# Shaping a minibinder for an N-acetyltransferase domain-containing protein

The starting design is an 89-residue minibinder that lays three helices against a largely helical surface of its target, an N-acetyltransferase domain-containing protein.

Starting design: SDPGFFGFAPYFASLSDEEFEREAEEWLEALQELFRRVLERALRRMEANPNMTPEEKRRERERYERYYDDFIRRLRRVIEEERRRREGR

Target: MIISIESPESPDVLALLAEHLGEMHATSPKESVHALDATALSGVEMTFWTARDAGVLLGCGALKELSSQAAEIKSMRTSAAARNRGVGAAVLQTLLAEAKRRGYQNVFLETGSQEHFAPARRLYQRAGFVDCGPFGDYRTDRHSVFMVRSLADQE

The two are predicted to dock like this:
């Protein structure tokens, strides 16, 4: 398995990201698809990683800068082929290692509060994330759980 | 985690009958258009790549097309199953 920085413009990456769109509640189908397409074409302030095995996409995740001190993990997805192979944890650890290398003090994320997001919340909890309030431009939302991990000053 | 979970199924199940028929059609149209545009961009980039053989280009095109065909097929199946459930009420 190879985890590497990759532009999120490839068709297989966009298909994987699109699997999440049906979980959105606030926008029209056309607006949701447009936002995904625009995000996939933007590399500014966001670095995107893929996990692949012999070219087969297994998962992805992104690290977005919020400030000189903080980053957000976004776009965490794993494919069905990646089930029970630790791909989500491997991508997450890669993002955290990079966040530490960049000198961020805190890493944030937003995930769903619904039961079908519980495996993702457990993954983050095992990686040292704890619940927090909304960050950045987010507001309190009953469908969202916000989480943070401190990367410690001395490192 | 849940990479194989297709979030459209529980989403569609939560809609009224009118919303479901409208939303199902709109999602299919929007996603097919997105995939068409993304595929076109990927093929143009690939044609411009001097480091790929014609055989490599053909294989990659087929791989991309399979991802989109499979996605749309899965989405259509979810829609059909939900429609049948509503018609059986």
């Amino acid at each position: 398995m190879i985890i590497s920085i990759e532009s999120p413009e490839s068709p297989d990456v966009l298909a994987l990201l699109a699997e999440h769109l049906g979980e959105m509640h606030a926008t029209s189908p056309k607006e949701s698809v447009h936002a995904l397409d625009a995000t996939a074409l933007s590399g500014v302030e966001m670095t995107f990683w893929t996990a692949r095995d012999a070219g087969v996409l297994l998962g992805c995740g992104a690290l977005k800068e919020l400030s000189s001190q903080a980053a957000e993990i976004k776009s965490m997805r794993t494919s069905a082929a990646a089930r029970n192979r630790g791909v989500g944890a491997a991508v997450l650890q890669t993002l955290l290692a990079e966040a530490k290398r960049r000198g961020y003090q805190n890493v944030f994320l937003e995930t769903g509060s619904q039961e079908h997001f519980a495996p993702a919340r457990r993954l983050y909890q095992r990686a040292g994330f704890v619940d927090c309030g909304p960050f950045g431009d987010y507001r309190t939302d009953r469908h969202s759980v916000f989480m943070v991990r401190s990367l410690a000053d001395q490192e | 985690s849940d990479p194989g979970f297709f979030g459209f199924a529980p989403y569609f199940a939560s809609l009224s009958d009118e919303e479901f028929e409208r939303e199902a059609e709109e999602w299919l149209e929007a996603l097919q258009e997105l995939f068409r545009r993304v595929l076109e961009r990927a093929l143009r980039r690939m044609e411009a790549n001097p480091n790929m053989t014609p055989e490599e280009k053909r294989r990659e095109r087929e791989r991309y097309e399979r991802y989109y065909d499979d996605f749309i097929r899965r989405l259509r199946r979810v829609i059909e199953e939900e429609r049948r459930r509503r018609e059986g009420r």

Binder helix 1 sets aromatic rings against target Glu19 and Gly22. Helix 2 covers a nonpolar stretch that includes target Leu14, Leu21, Pro29 and Val33, and extends arginines to target Asp37 and Glu9. Helix 3 runs alongside the target from Pro11 to Glu19.

Every structure and binding outcome here is computed, not measured. Each candidate makes replacements in the baseline, the best binder so far.

## R41P

Problem: Binder Arg41, in helix 2, forms a salt bridge with target Asp37. Would R41P make a stronger or a weaker candidate?

Solution: Weaker, the prediction suggests, and no reliable pose emerges. Proline removes the charge and lacks a backbone amide hydrogen, so it probably disturbs the helix too.

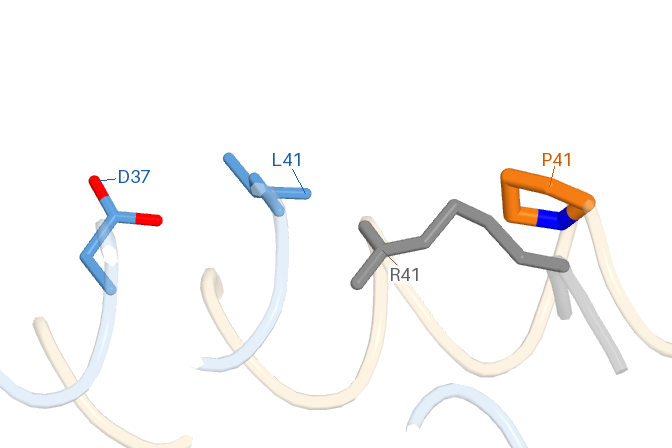
R41P beside target Asp37 and Leu41, with the old side chain gray, the new one orange and target residues blue. Only one of the repeated predictions is pictured each time, with dashes for its possible hydrogen bonds; the discussion ignores those that don't recur across predictions.

## A24G

Problem: Binder Ala24, in helix 2, has no lasting target contact. Is the effect of A24G on affinity enhancing, neutral or detrimental?

Solution: Strongly enhancing, as computed, and A24G enters the baseline. Gly24 also stays off the target, but binder Glu23, Trp27 and Leu34 gain contacts with target Pro29, Val33 and Leu36, respectively. Binder Ala30 leaves target Pro29, and binder Tyr68 leaves target Ala15. Removing the methyl group may let helix 2 settle differently.

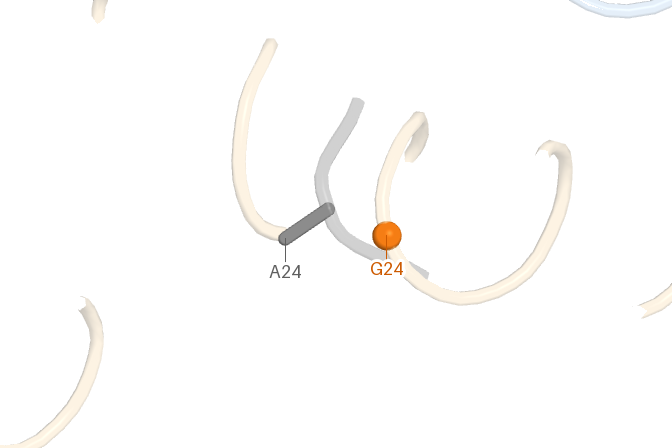
A24G, with no target residue near enough to draw.

## G7Y and R63W

Problem: Binder Gly7, in helix 1, shares a backbone hydrogen bond with target Glu19, while Arg63, in helix 3, rests on target Pro11. How does the G7Y and R63W candidate compare with the baseline?

Solution: It is predicted to bind far more weakly. Those contacts persist and Tyr7 reaches target His20 and His116, but binder Arg41 loses a salt bridge to target Glu9. The contacts do not readily explain so large a drop, and neither replacement can be singled out.

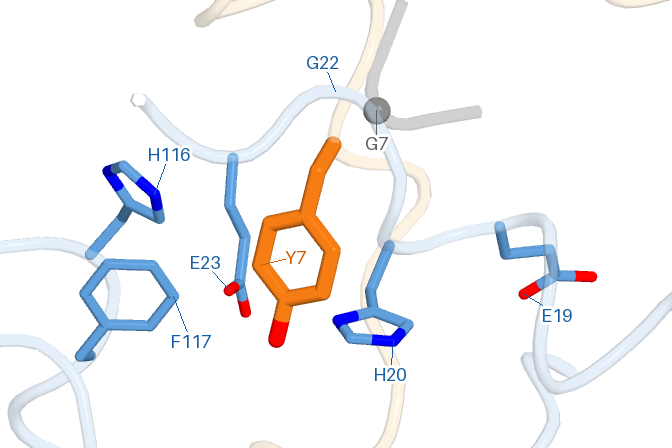
G7Y among target Glu19, His20, Gly22, Glu23, His116 and Phe117.

## W27R and Y68F

Problem: Binder Trp27, in helix 2, nestles among target Leu21, Pro29, Ser32 and Val33. Tyr68, in helix 3, meets target Pro11 and Leu14. Is W27R with Y68F neutral for binding?

Solution: No, it is modelled as highly detrimental, with no dependable pose. Arginine seems a poor substitute for a broad ring in this mostly nonpolar patch, though this candidate cannot separate the replacements.

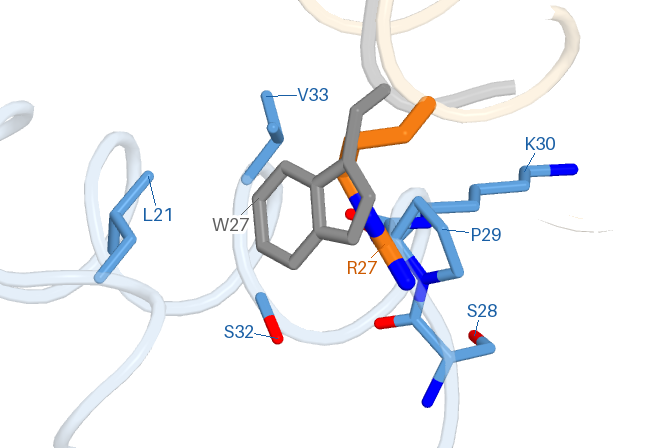
W27R laid onto the earlier design's pose, near target Leu21, Pro29, Ser32 and Val33.

## F35D

Problem: Binder Phe35, in helix 2, leans on target Leu14. Would F35D strengthen or weaken binding?

Solution: It is expected to weaken it greatly, and the binder cannot be placed with confidence. Burying a carboxylate against leucine would likely cost both hydration and hydrophobic packing.

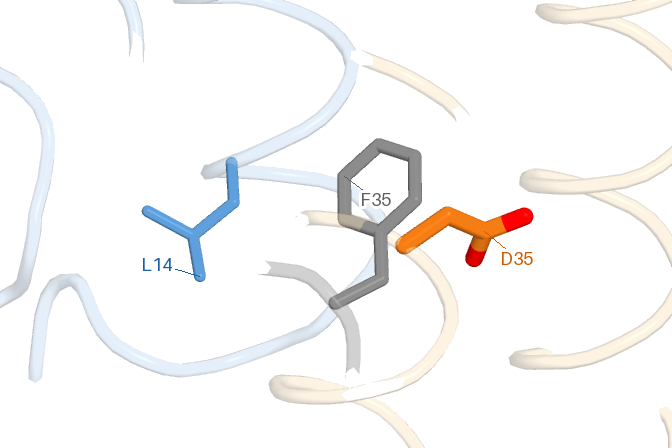
F35D next to target Leu14.

## S1Q

Problem: Binder Ser1, at the tip of the opening loop, makes no consistent target contact. Classify S1Q: enhancing, neutral or detrimental?

Solution: Neutral in the prediction, so Ser1 stays. Glutamine finds no partner either, as seems reasonable for a polar exchange at a chain end.

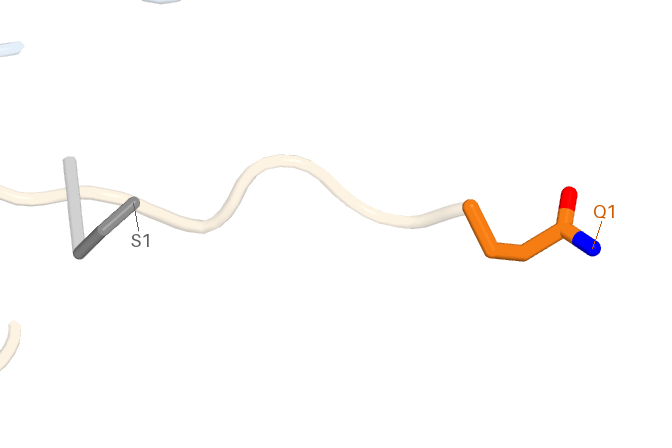
S1Q with the old binder laid onto the new pose and no target residue close enough to show.

## L34R

Problem: Binder Leu34, in helix 2, sits among target Leu14, Val33, Leu36 and Asp37. How does the L34R candidate bind relative to the baseline?

Solution: Much more weakly, by computation, and its pose is uncertain. Although target Asp37 offers an opposite charge, the site is otherwise hydrophobic and probably accommodates arginine badly.

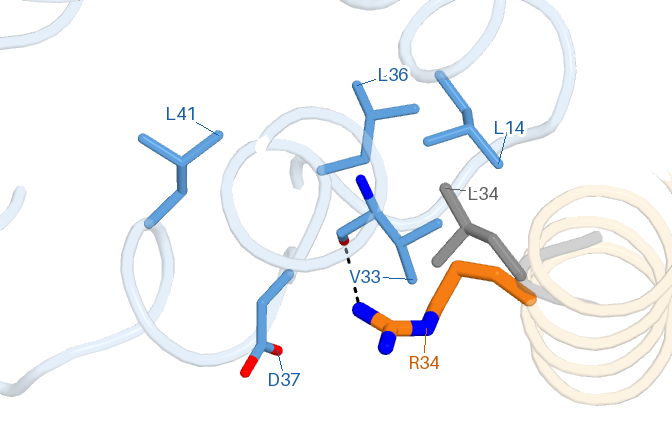
L34R with target Leu14, Val33, Leu36, Asp37 and Leu41.

## F6D and Y68F

Problem: Binder Phe6, in helix 1, lies against target Glu19, and binder Tyr68 against target Pro11 and Leu14. Is F6D with Y68F a neutral change?

Solution: No, it is predicted to be beneficial, and both join the baseline. Asp6 forms a salt bridge with target Arg83, Phe68 keeps the tyrosine's packing, and binder Phe5 now meets target Glu19. Either the charge pair or the less polar ring could be responsible. Since Y68F is acceptable here, W27R looks the likelier cause of the earlier loss.

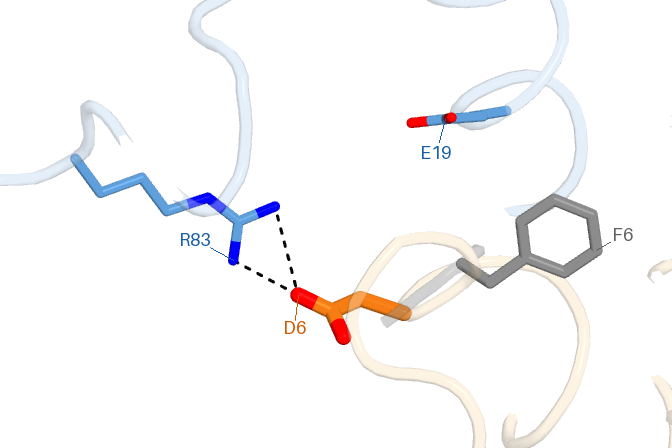
F6D with target Glu19 and Arg83.

## P10R

Problem: Binder Pro10, in helix 1, has no regular partner on the target. Would P10R give a stronger or a weaker candidate?

Solution: Stronger, as modelled, and P10R is carried forward. Arg10 makes a salt bridge with target Glu23 and lies against target His116. Its reach and charge appear to suit this acidic edge, and removing proline may also steady the helix.

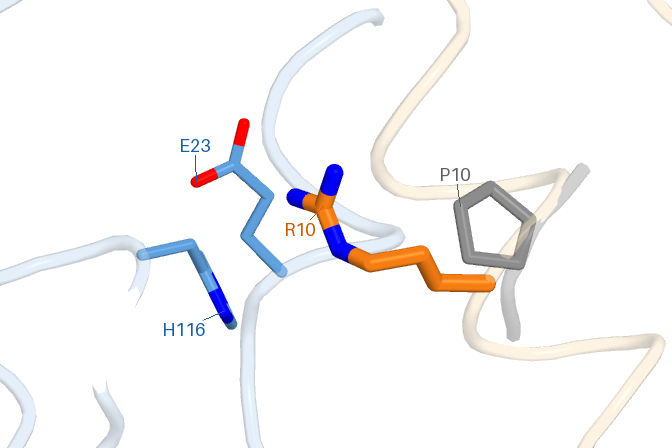
P10R with target Glu23 and His116.

## F8W

Problem: Binder Phe8, in helix 1, covers target Glu19, Leu21 and Gly22. Does F8W enhance affinity, reduce it or leave it alone?

Solution: Computed affinity is about the same, so Phe8 remains. Trp8 retains that packing and hydrogen-bonds to the backbone of target Ala18 and Glu19, while binder Trp27 loses target Leu21. Gain and loss may cancel.

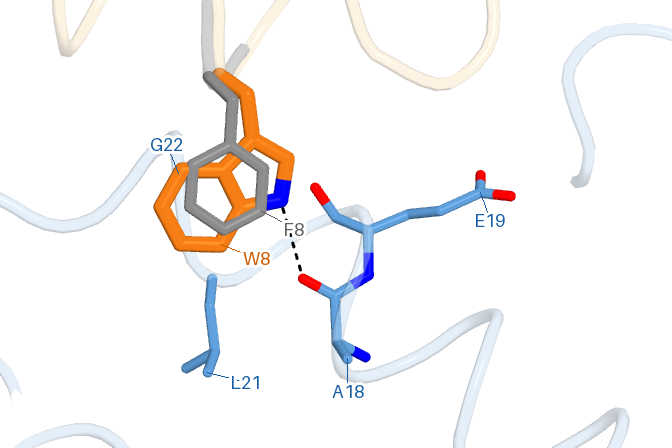
F8W against target Ala18, Glu19, Leu21 and Gly22.

## R45K

Problem: Binder Arg45, in helix 2, pairs with target Glu9. How does the R45K candidate compare?

Solution: It is expected to bind much like the baseline, which keeps Arg45. Lysine preserves the salt bridge, and binder Arg63 adds a hydrogen bond to target Ser10. Either positive side chain seems to serve.

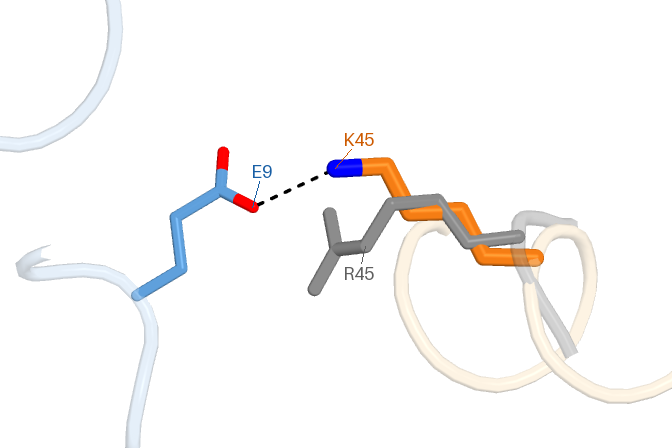
R45K beside target Glu9.

## F8Y and R10L

Problem: Binder Phe8 touches target Glu19, Leu21 and Gly22, and binder Arg10 engages target Glu23 and His116. Is F8Y with R10L neutral?

Solution: No, the prediction is detrimental. Tyr8 keeps its neighbors and hydrogen-bonds to the backbone of target Ala18, but Leu10 holds no stable contact and binder Arg41 slips off target Leu41. Losing the Arg10 salt bridge is a plausible cause, consistent with P10R, though F8Y may contribute.

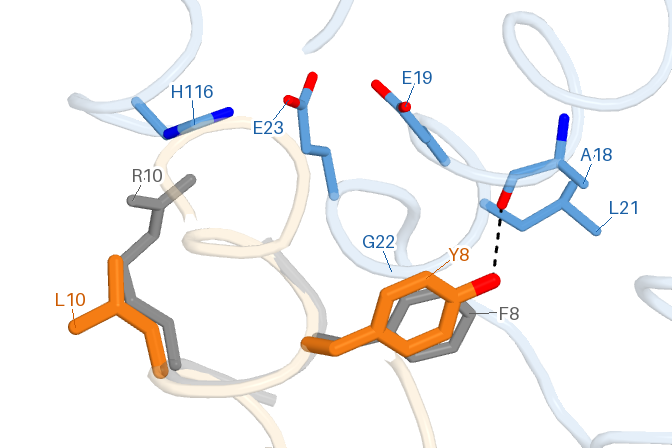
F8Y and R10L with target Ala18, Glu19, Leu21, Gly22, Glu23 and His116.

## F5T and Y67R

Problem: Binder Phe5, in the opening loop, rests on target Glu19, and Tyr67, in helix 3, on target Pro11 and Asp12. Would F5T with Y67R be stronger or weaker?

Solution: Far weaker, the modelling suggests. Thr5 loses hold of the target. Arg67 keeps the tyrosine's partners and adds target Ala15, but forms no salt bridge with target Asp12. Losing either aromatic ring could account for the decline.

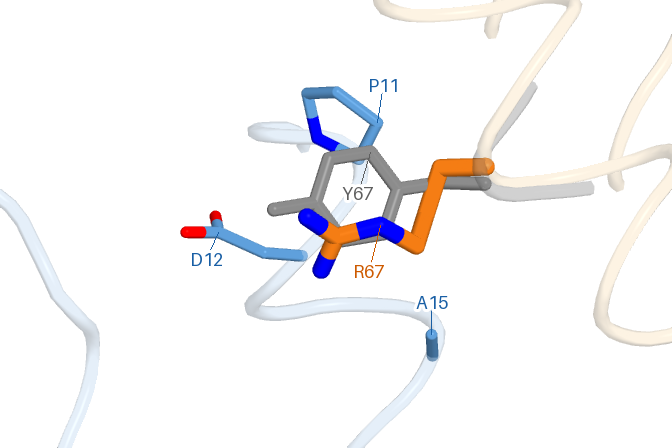
Y67R near target Pro11, Asp12 and Ala15.

## F71I

Problem: Binder Phe71, in helix 3, spans target Ala15, Ala18 and Glu19. Classify F71I: enhancing, neutral or detrimental?

Solution: Neutral, as computed, and Phe71 is retained. Ile71 reaches only target Ala15, and binder Phe8 loses target Glu19. However, binder Tyr67 gains packing against target Ala15 and binder Arg74 against target Glu19, perhaps compensating.

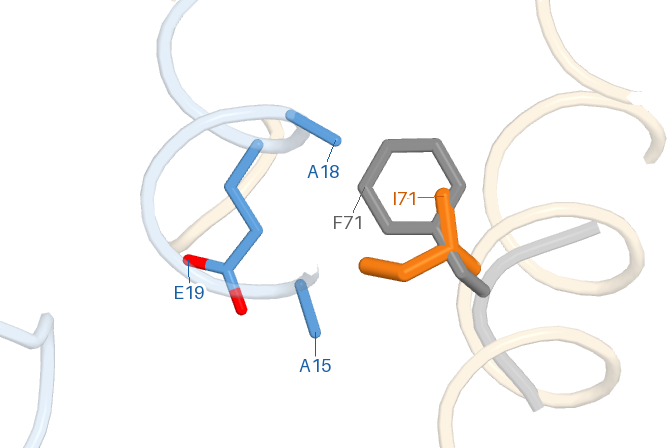
F71I facing target Ala15, Ala18 and Glu19.

## R37H

Problem: Binder Arg37, in helix 2, has a salt bridge to target Asp37. How does the R37H candidate bind compared with the baseline?

Solution: About equally in the prediction, so the baseline stands. His37 makes no lasting contact. The bridge may be dispensable because binder Arg41 pairs with the same aspartate.

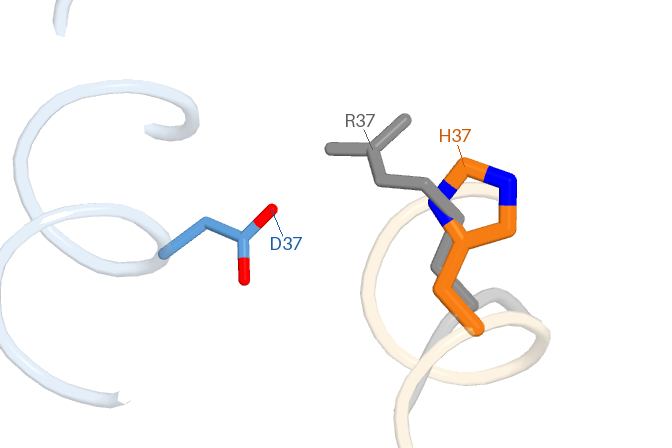
R37H beside target Asp37.

## A30L and F71K

Problem: Binder Ala30, in helix 2, touches target Val33, while binder Phe71 covers target Ala15, Ala18 and Glu19. Is A30L with F71K neutral?

Solution: No, it is predicted to be severely detrimental. Leu30 adds target Pro29 and Lys30, while Lys71 keeps target Ala15 and forms a salt bridge with target Glu19. Binder Phe35 gains target Ala18, but binder Leu31 loses target Val33. Leucine may crowd a tight spot, or lysine may cover the alanines poorly; the effects are not separated.

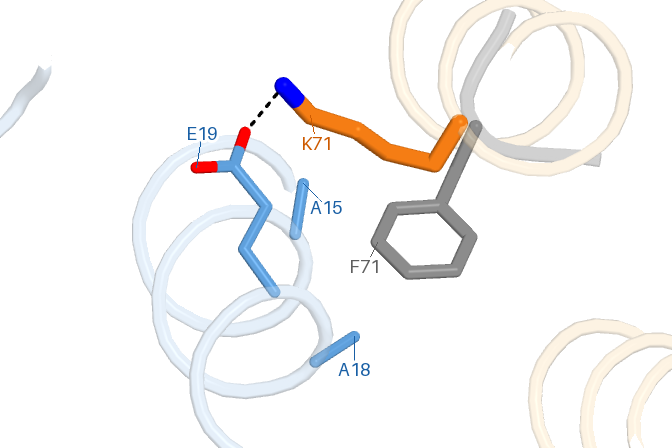
F71K with target Ala15, Ala18 and Glu19.

## Y11H and R63D

Problem: Binder Tyr11, in helix 1, grazes target Gly22. Binder Arg63 rests on target Pro11 and pairs with target Asp12, close to the like charge of target Arg52. Would Y11H with R63D be stronger or weaker?

Solution: Neither; modelled binding is about equivalent, and the baseline is unchanged. His11 still grazes target Gly22. Asp63 only brushes target Pro11, which binder Phe68 no longer contacts. Relief from repulsion may offset the lost salt bridge.

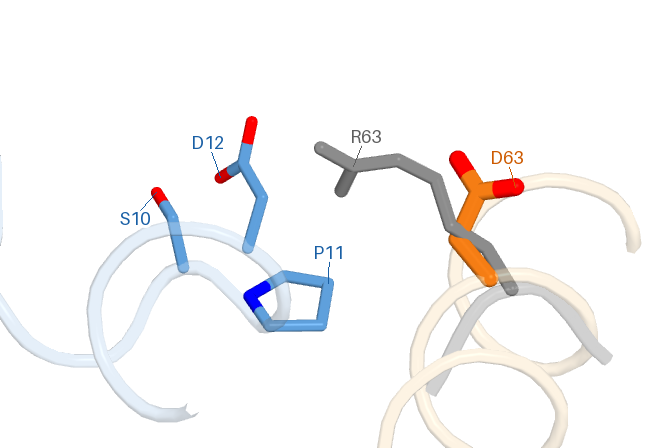
R63D near target Ser10, Pro11 and Asp12.

## What this target wants from a binder

The best design carries F6D, P10R, A24G and Y68F. It is predicted to bind far better than the start, with a confidently modelled interface.

Final design: SDPGFDGFARYFASLSDEEFEREGEEWLEALQELFRRVLERALRRMEANPNMTPEEKRRERERYERYFDDFIRRLRRVIEEERRRREGR

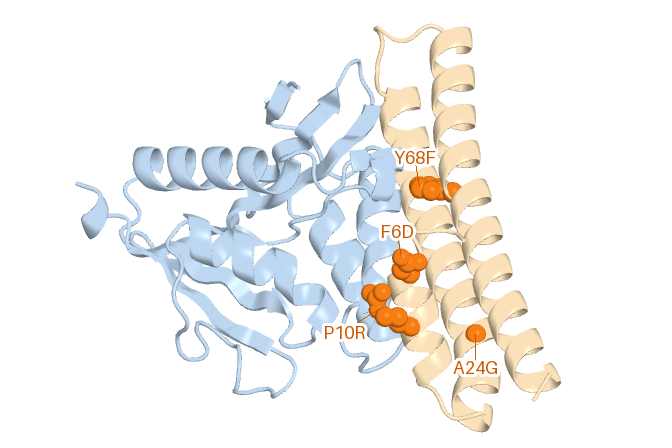
The final complex, with the target pale blue, the binder pale orange and side chains that differ from the start as orange spheres.

The predictions favor a hydrophobic center on helix 2, where binder Trp27, Leu34 and Phe35 cover the target surface around Leu14, Leu21, Pro29 and Val33. They prefer glycine to alanine at binder position 24, apparently for an indirect effect on fit. Binder Phe5, Phe8, Tyr67, Phe68 and Phe71 extend the packing, with tryptophan tolerated at 8 and isoleucine at 71.

Around that center, they favor complementary charge, most clearly binder Arg10 opposite target Glu23. Binder position 45 accepts arginine or lysine, while the Arg37 bridge appears optional. Binder Asp6 is supported only together with Phe68, and its bridge to target Arg83 is not consistently seen.

The predictions argue against charge at binder positions 34 and 35, and probably 27, and against proline at 41. Paired replacements also suggest caution with extra bulk at 7, 30 or 63, lysine at 71, and removing the rings at 5 and 67. Added contacts alone are a poor guide to predicted affinity.